User: The target is the CUB domain of chicken astacin-like metalloendopeptidase: CSTIIDAAFGSLKSANYPRNYSDNTNCVWLIRTRSRKISLHFRAFELRTTRGCQGDYVKVYDGSSKYSTVLMDKTCGSQIPTDVVSSSNLMLIEFVTDGADTASGFQATFTSA

The starting antibody Fv, numbered sequentially along each chain, is: VH: EVQLVQSGAEVKKPGASVKVSCKASGYTFTTNIIHWVRQAPGQGLEWIGYIDPLEGWITYRRKFQGRVTMTADTSTSTVYMELSSLRSEDTAVYYCARQNPERSELGFAYWGQGTLVTVSS VL: DVQVTQSPSSLSASVGDRVTITCRSSQSNPQENQPPIFSWYLHKPGKAPQLLIYEDDVRASGVPDRFSGSGSGTDFTLTISSLQPEDFATYYCQQMSASGNTFGQGTKVEIK

Folding the sequences together gives this model.
Amino acid sequence: CSTIIDAAFGSLKSANYPRNYSDNTNCVWLIRTRSRKISLHFRAFELRTTRGCQGDYVKVYDGSSKYSTVLMDKTCGSQIPTDVVSSSNLMLIEFVTDGADTASGFQATFTSA
Amino acid sequence: EVQLVQSGAEVKKPGASVKVSCKASGYTFTTNIIHWVRQAPGQGLEWIGYIDPLEGWITYRRKFQGRVTMTADTSTSTVYMELSSLRSEDTAVYYCARQNPERSELGFAYWGQGTLVTVSS
Amino acid sequence: DVQVTQSPSSLSASVGDRVTITCRSSQSNPQENQPPIFSWYLHKPGKAPQLLIYEDDVRASGVPDRFSGSGSGTDFTLTISSLQPEDFATYYCQQMSASGNTFGQGTKVEIK
């Protein structure tokens, strides 16, 4: 479930949303525009809560790799995150789940600004 | 208030070209993608393509590839759709439509009034 | 090429009736986590289309609450809970993605 998205806009969701996502998932999306910054907007967010979000989480990076600056650190729970805006034409989104119970997941859209 | 105002009706002969304009106002022109959609008499809506006026990113429906050209003029806040090698089945009302920028929405909330293009011998 | 099929293609109804229109995409979700986005429009002769529902189930601003969208994957539904005189029109679903858009063929809702 890892892919590169060359697009000016689009949508992302956890697999099966609004049904529960799968355990033991590691999905990575790289959004790549020609030059515009990327704005990511979460419309729904429900991940199983764990201490420090060490189990299930979404994490967002400002760039093309997991070594890029972190825009949104590991996030779980039921509070919809605020919009995330990249500084360049690249944004990496990571969705990781462990082997425990799951929740409905997330749905997001992105646009270029 | 957001407005999309299109050029007036056109009558063309087969084999000619038509260029329809869509002038945007009430928002920052380069912040939104503009789509073109048509409806032939007695037919449904048919998507033609879109243009991103800032990046110049353009996508055409495959059916129109090679016959359609979309351009944008930021100095006049106007997009253009040119359709060449016209046929009688290209007779339709042509609309421009703006992808809604509020809340990262992806629906078409704002439409031009439509431009009737008639292709007849 | 993605095809989007609406059902039914037309229907007759009375004011106050519950109306349901379905929309199916030929695109079997090969990447479940990058779904296309569905919208619904109302279209009357001589007027531009009016956005009713965007992003599958979100009602557009100013649209009455009798209109609702539902569904997931490739199957989506527009419901009008109690049809009003102004609702007699043709309805279109739209599958939207950055690589292209497809409208359904339309569903004409007529006075019985």
């Amino acid at each position: 479930c890892s892919t590169i998205i060359d697009a000016a806009f689009g949508s992302l969701k956890s697999a099966n949303y609004p049904r529960n996502y799968s355990d033991n998932t590691n999905c990575v999306w790289l959004i790549r525009t020609r030059s515009r910054k990327i704005s990511l907007h979460f419309r729904a967010f429900e991940l199983r809560t764990t201490r420090g979000c060490q189990g299930d989480y979404v994490k967002v990076y400002d760039g093309s790799s997991k070594y890029s600056t972190v825009l949104m650190d590991k996030t779980c729970g039921s509070q919809i995150p605020t919009d995330v805006v990249s500084s360049s034409n690249l944004m990496l989104i990571e969705f990781v789940t462990d082997g425990a119970d799951t929740a409905s997941g997330f749905q997001a859209t992105f646009t270029s600004a | 208030e957001v407005q999309l105002v299109q050029s007036g009706a056109e009558v063309k002969k087969p084999g000619a070209s038509v260029k329809v304009s869509c002038k945007a106002s009430g928002y920052t022109f380069t912040t939104n993608i503009i789509h073109w959609v048509r409806q032939a008499p007695g037919q449904g809506l048919e998507w033609i393509g879109y243009i991103d006026p800032l990046e110049g990113w353009i996508t055409y429906r495959r059916k129109f590839q090679g016959r359609v050209t979309m351009t944008a003029d930021t100095s006049t806040s106007t997009v253009y759709m040119e359709l060449s090698s016209l046929r009688s089945e290209d007779t339709a009302v042509y609309y421009c439509a703006r992808q809604n920028p509020e809340r990262s929405e992806l629906g078409f909330a704002y439409w031009g009034q439509g431009t009737l293009v008639t292709v007849s011998s | 090429d993605v095809q989007v099929t609406q059902s039914p293609s037309s229907l007759s109804a009375s004011v106050g009736d519950r109306v349901t229109i379905t929309c199916r995409s030929s695109q079997s979700n090969p990447q479940e986590n990058q779904p296309p986005i569905f919208s619904w429009y109302l279209h009357k002769p001589g007027k531009a289309p009016q956005l009713l529902i965007y992003e599958d189930d979100v009602r557009a601003s100013g649209v009455p609450d009798r209109f609702s969208g539902s569904g997931s994957g490739t199957d989506f539904t527009l419901t009008i809970s109690s049809l009003q005189p102004e609702d007699f029109a043709t309805y279109y679903c739209q599958q939207m993605s950055a690589s292209g858009n497809t409208f359904g063929q339309g569903t004409k809702v007529e006075i019985k």

All structures and binding changes here are computed predictions, not measurements.

Heavy-chain Ser104 rests against target His41. Does Ser104Gly compromise binding?

Advisor: No, predicted binding matches the starting design, which remains the reference. Glycine only grazes target Thr109, suggesting that the serine's contact is dispensable.

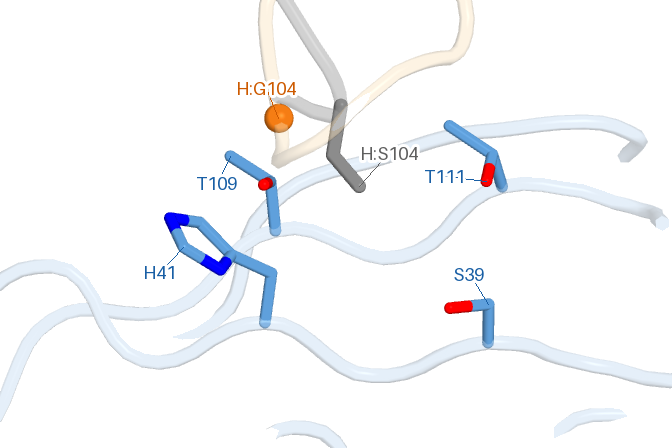
Heavy-chain Ser104Gly near target His41 and Thr109, with the old side chain gray, the new residue orange and the target blue. The close-ups each come from a single predicted structure, whose polar contacts are dashed; only those that persist from model to model count as bonds in the text.

User: Heavy-chain Leu54 touches target Arg36, Glu55 contacts Arg34 and Arg36, and Trp57 covers Asp6, Ala7, Ala8 and Arg34. How does Leu54Glu/Glu55Asp/Trp57Tyr affect affinity?

Advisor: It has no discernible effect on predicted affinity, so the reference stays. Glu54 and Asp55 form salt bridges with target Arg36 and Arg34 respectively, but the tyrosine reaches only Arg34. Lost packing may offset the new charge pairs.

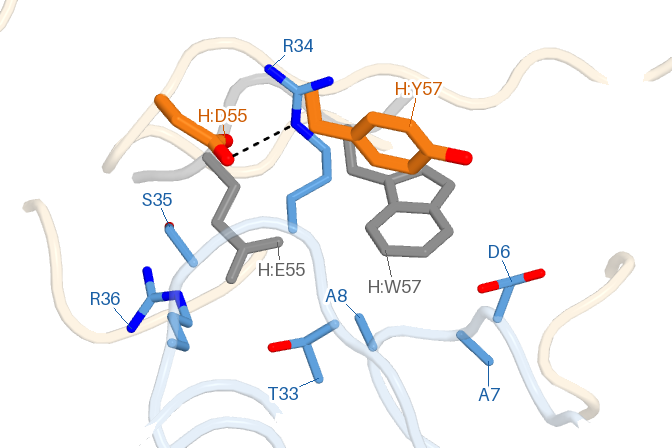
Heavy-chain Glu55Asp/Trp57Tyr beside target Asp6 to Ala8 and Thr33 to Arg36.

User: Heavy-chain Leu54 meets target Arg36, heavy-chain Arg103 has no steady partner, and light-chain Asp56 grazes target Gln107. Does heavy-chain Leu54Lys/Arg103Pro with light-chain Asp56Phe strengthen the hold?

Advisor: Yes, modelled binding strengthens, and this mutant becomes the reference. Pro103 nestles against target Ser39, His41, Phe110 and Thr111, and its backbone hydrogen-bonds to Thr109. Lys54 puts a like charge beside target Arg36, and Phe56 makes only glancing contacts. Proline's fit against the strands is the likeliest contributor, though it is not isolated.

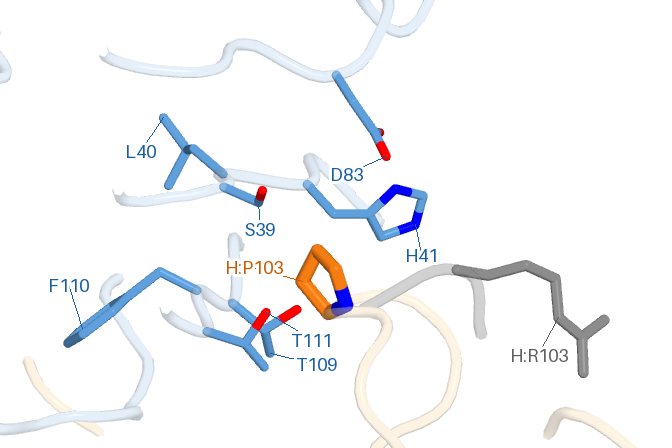
Heavy-chain Arg103Pro near target Ser39, His41, Phe110 and Thr111, with the old binder overlaid on the new pose.

User: Heavy-chain Glu55 hydrogen-bonds along the target loop from Arg34 to Arg36. Does Glu55Asp alone enhance binding?

Advisor: Yes, it enhances predicted binding and is carried forward. Aspartate concentrates its packing and hydrogen bonds on target Arg34 and Ser35, while heavy-chain His35 gains contact with target Phe9. The shorter acid probably fits this loop better, a benefit that different neighbours may have masked earlier.

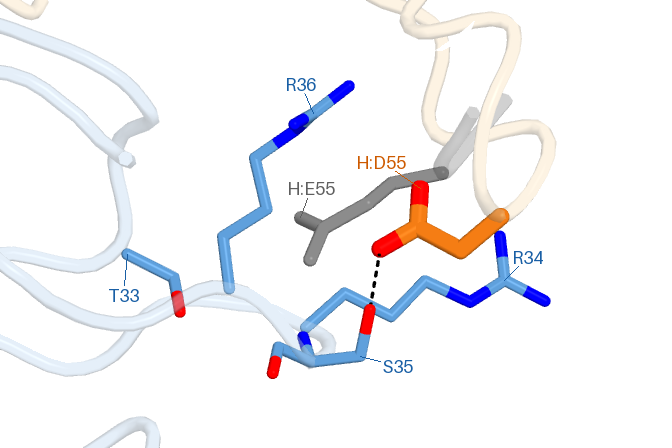
Heavy-chain Glu55Asp beside target Thr33 to Arg36.

User: Heavy-chain Gly56 just brushes target Arg34. Does Gly56Ala compromise binding?

Advisor: No, it is predicted to match the reference, which stands. Alanine's backbone hydrogen-bonds to target Arg34, apparently adding little where the loop is already held.

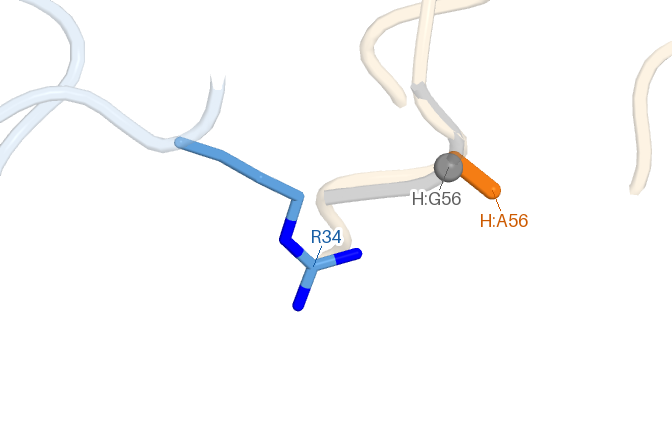
Heavy-chain Gly56Ala beside target Arg34.

User: Heavy-chain Ser104 touches target His41, while heavy-chain Glu105 lacks a steady contact. Light-chain Asn33 contacts target Trp29 and the Lys13 backbone, and light-chain Ser97 grazes target Phe9. Evaluate heavy-chain Ser104Gly/Glu105Arg with light-chain Asn33Leu/Ser97Asp.

Advisor: Predicted affinity increases, making this the reference. Leu33 keeps the old contacts, adds packing against target Ala15 and gains a backbone hydrogen bond to Trp29. The Gly104 backbone bonds to target Thr109, while Arg105 and Asp97 add no contacts. Leucine plausibly suits its nonpolar surroundings, but no single change can take the credit.

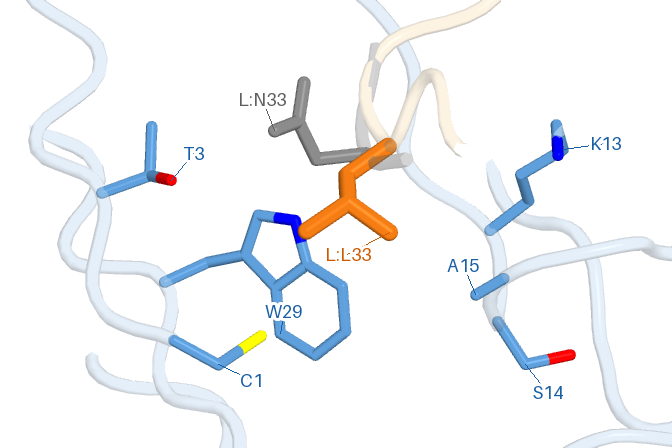
Light-chain Asn33Leu near target Lys13, Ala15 and Trp29.

User: Light-chain Pro30 hydrogen-bonds through its backbone to target Lys13 and Asn16. Does Pro30Glu strengthen the hold?

Advisor: No, computed binding stays roughly where it was, and proline is retained. Glutamate keeps both bonds and adds a salt bridge to target Arg19, which may only repay the cost of shedding water.

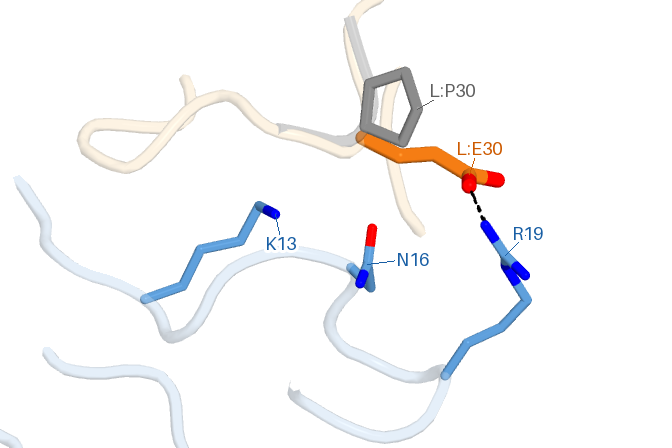
Light-chain Pro30Glu with target Lys13, Asn16 and Arg19.

User: Light-chain Leu33 contacts target Lys13, Ala15 and Trp29, while light-chain Glu55 and Phe56 meet target Thr109 and Arg43 respectively. Does Leu33Lys/Glu55Tyr/Phe56Trp compromise binding?

Advisor: Yes, predicted binding suffers, so the reference stays. All three new residues touch more of the target, but target Thr109 loses its hydrogen bonds to light-chain Glu55 and heavy-chain Gly104, gaining one from heavy-chain Pro103. That trade, or placing a charge on the nonpolar patch around target Trp29, may outweigh the extra packing.

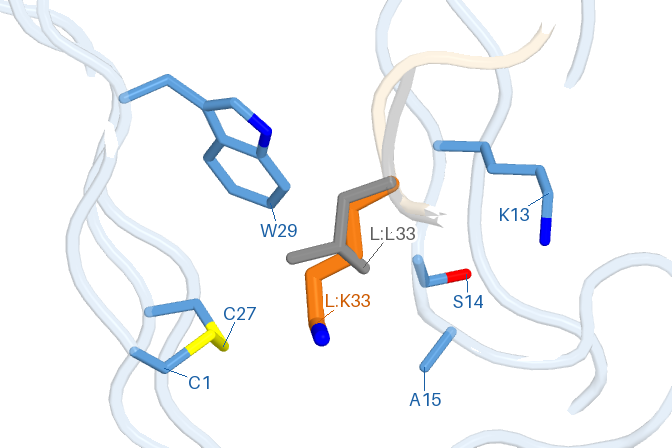
Light-chain Leu33Lys near target Cys1, Ala15, Cys27 and Trp29.

User: Light-chain Gln34 lies against target Ile5. Does Gln34Thr enhance binding?

Advisor: No, modelled binding is unaltered, as is the reference. Threonine also reaches target Ile5, so either side chain seems adequate.

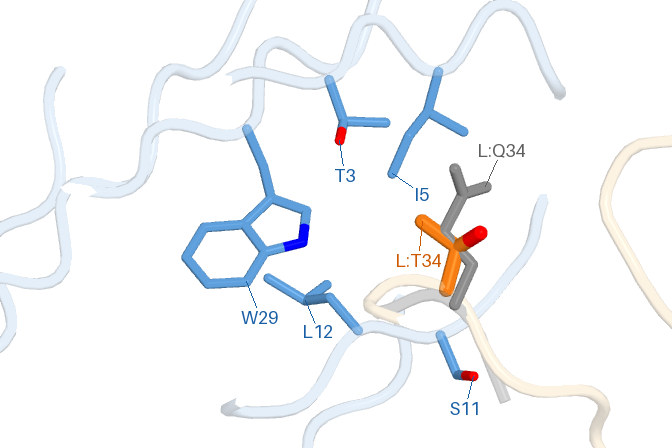
Light-chain Gln34Thr near target Thr3, Ile5 and Ser11.

User: Heavy-chain Glu102 grazes target Thr111, and heavy-chain Gly104 bonds to target Thr109. Light-chain Ile37 covers target Gly10, Ser11 and Thr109, and light-chain Asp97 brushes target Phe9. Does heavy-chain Glu102Gln/Gly104Ala with light-chain Ile37Leu/Asp97Tyr strengthen the hold?

Advisor: No, predicted binding weakens, and the changes are dropped. Ala104 loses the bond to target Thr109, as does light-chain Glu55, and Leu37 misses target Gly10. Gln102 and Tyr97 remain peripheral. A disturbed fit around target Thr109 is a plausible cause.

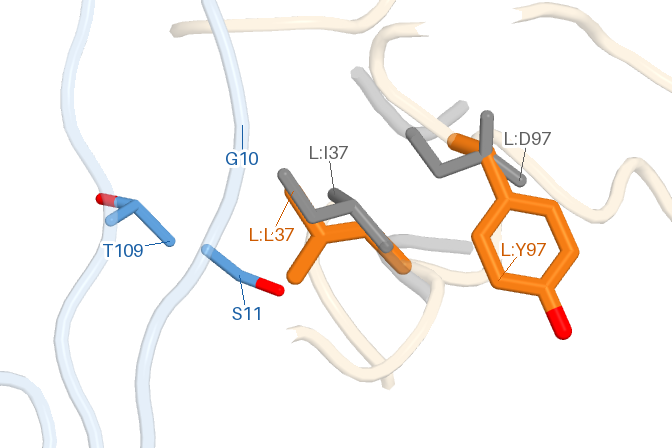
Light-chain Ile37Leu/Asp97Tyr with target Gly10, Ser11 and Thr109.

User: Light-chain Ala98 skims target Ile5, Ala7 and Phe9. Does Ala98Ser compromise binding?

Advisor: No, computed binding matches the reference, which keeps alanine. Serine skims the same residues, and its hydroxyl apparently finds no partner.

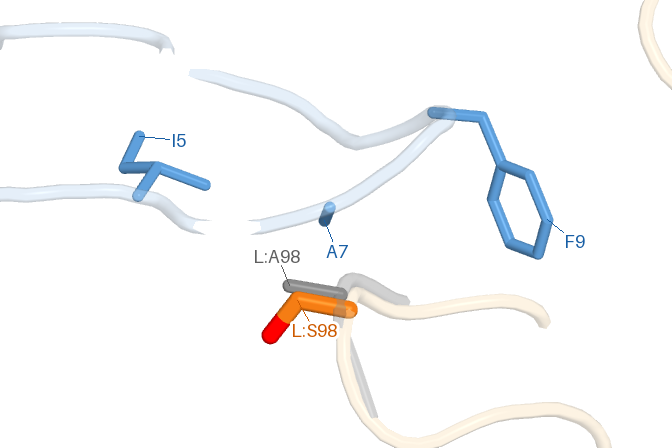
Light-chain Ala98Ser near target Ile5, Ala7 and Phe9.

User: Heavy-chain His35 touches target Phe9. The backbones of light-chain Pro30 and Glu32 bond to target Lys13, and Pro30 also to target Asn16. Evaluate heavy-chain His35Leu with light-chain Pro30Thr/Glu32Arg.

Advisor: Predicted affinity decreases sharply, so the reference stands. Arg32 keeps its backbone bond, but Leu35 and Thr30 have no steady target contact. Heavy-chain Gln99 also leaves target Phe9, and heavy-chain Pro101 loses its bond to target Thr111. Loosening several patches at once may explain the large drop.

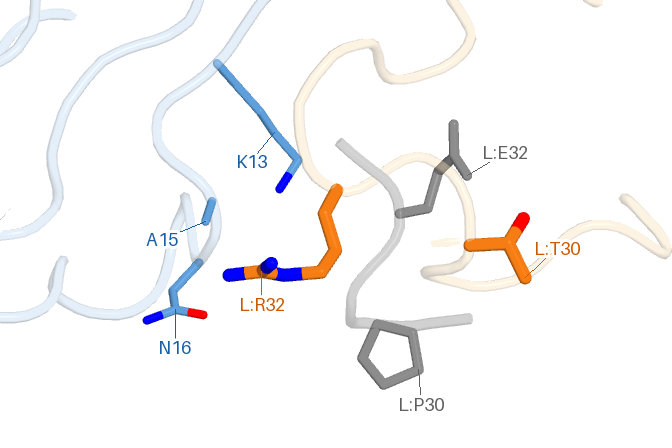
Light-chain Pro30Thr/Glu32Arg near target Lys13, Ala15 and Asn16, with the old binder overlaid on the new pose.

User: Heavy-chain Asp55 packs against and hydrogen-bonds to target Arg34 and Ser35. Does Asp55Ser enhance binding?

Advisor: No, it reduces predicted binding, and aspartate stays. Serine hardly reaches either residue, probably because it is too short and lacks the carboxylate that holds this loop.

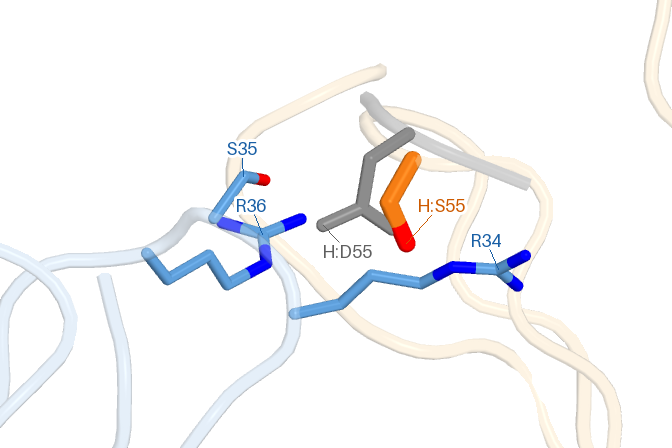
Heavy-chain Asp55Ser beside target Arg34, Ser35 and Arg36.

User: Heavy-chain Asn32 grazes target Arg36. In the light chain, Pro30 bonds to target Lys13 and Asn16, Asp57 forms a salt bridge with target Arg43, and Asp97 brushes target Phe9. Does heavy-chain Asn32Leu with light-chain Pro30Asn/Asp57Arg/Asp97Gly compromise binding?

Advisor: Yes, modelled binding is weaker, and the reference is kept. Asn30 and Arg57 lose their target contacts, while Leu32 and Gly97 stay marginal. The lost backbone bonds and the charge reversal near target Arg43 are both plausible causes.

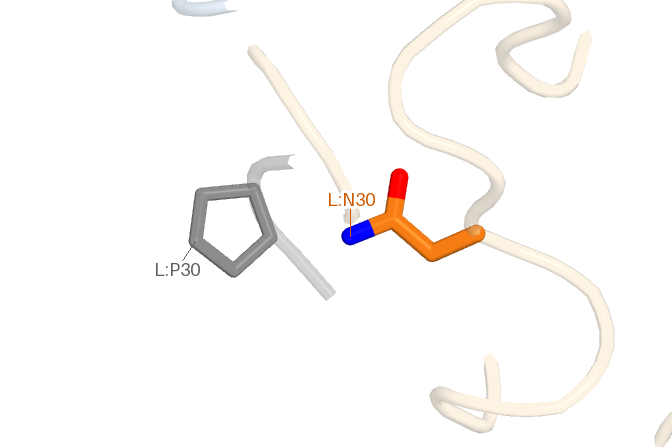
Light-chain Pro30Asn, with the old binder overlaid on the new pose and no target residue close enough to draw.

User: Which design is best overall?

Advisor: The one carrying heavy-chain Leu54Lys/Glu55Asp/Arg103Pro/Ser104Gly/Glu105Arg and light-chain Asn33Leu/Asp56Phe/Ser97Asp, which is predicted to bind far better than the start, with a confidently modelled interface: VH: EVQLVQSGAEVKKPGASVKVSCKASGYTFTTNIIHWVRQAPGQGLEWIGYIDPKDGWITYRRKFQGRVTMTADTSTSTVYMELSSLRSEDTAVYYCARQNPEPGRLGFAYWGQGTLVTVSS VL: DVQVTQSPSSLSASVGDRVTITCRSSQSNPQELQPPIFSWYLHKPGKAPQLLIYEFDVRASGVPDRFSGSGSGTDFTLTISSLQPEDFATYYCQQMDASGNTFGQGTKVEIK

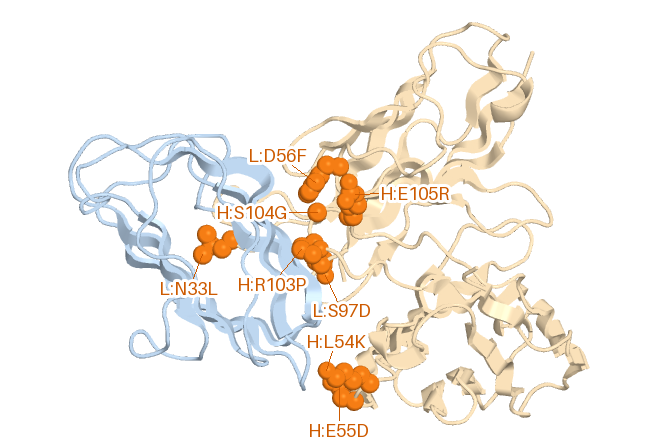
The final complex, with the target pale blue, the binder pale orange and side chains that differ from the start as orange spheres.

User: What does this target want from a binder?

Advisor: The predictions favor acids facing the target's Arg34 to Arg36 loop: heavy-chain Asp52 and, most clearly, Asp55, which outperforms both glutamate and serine as a single change. Heavy-chain Trp57 supplies broad aromatic packing nearby, while heavy-chain His35, Tyr50, Gln99 and Leu106 and light-chain Met96 surround target Phe9.

On the less direct evidence of combined changes, they favor compact heavy-chain Pro103 and Gly104 against the target's strands, nonpolar light-chain Leu33 by target Trp29, and light-chain Glu55 and Asp57 as polar partners for target Thr109 and Arg43. Light-chain position 30 should preserve its backbone bonds to target Lys13 and Asn16, as proline and glutamate do.

They argue against combinations that loosen the packing around target Phe9, strip hydrogen bonds from Thr109 or Asn16, or reverse the charge facing Arg43. Extra salt bridges or bulkier side chains do not by themselves ensure better predicted binding.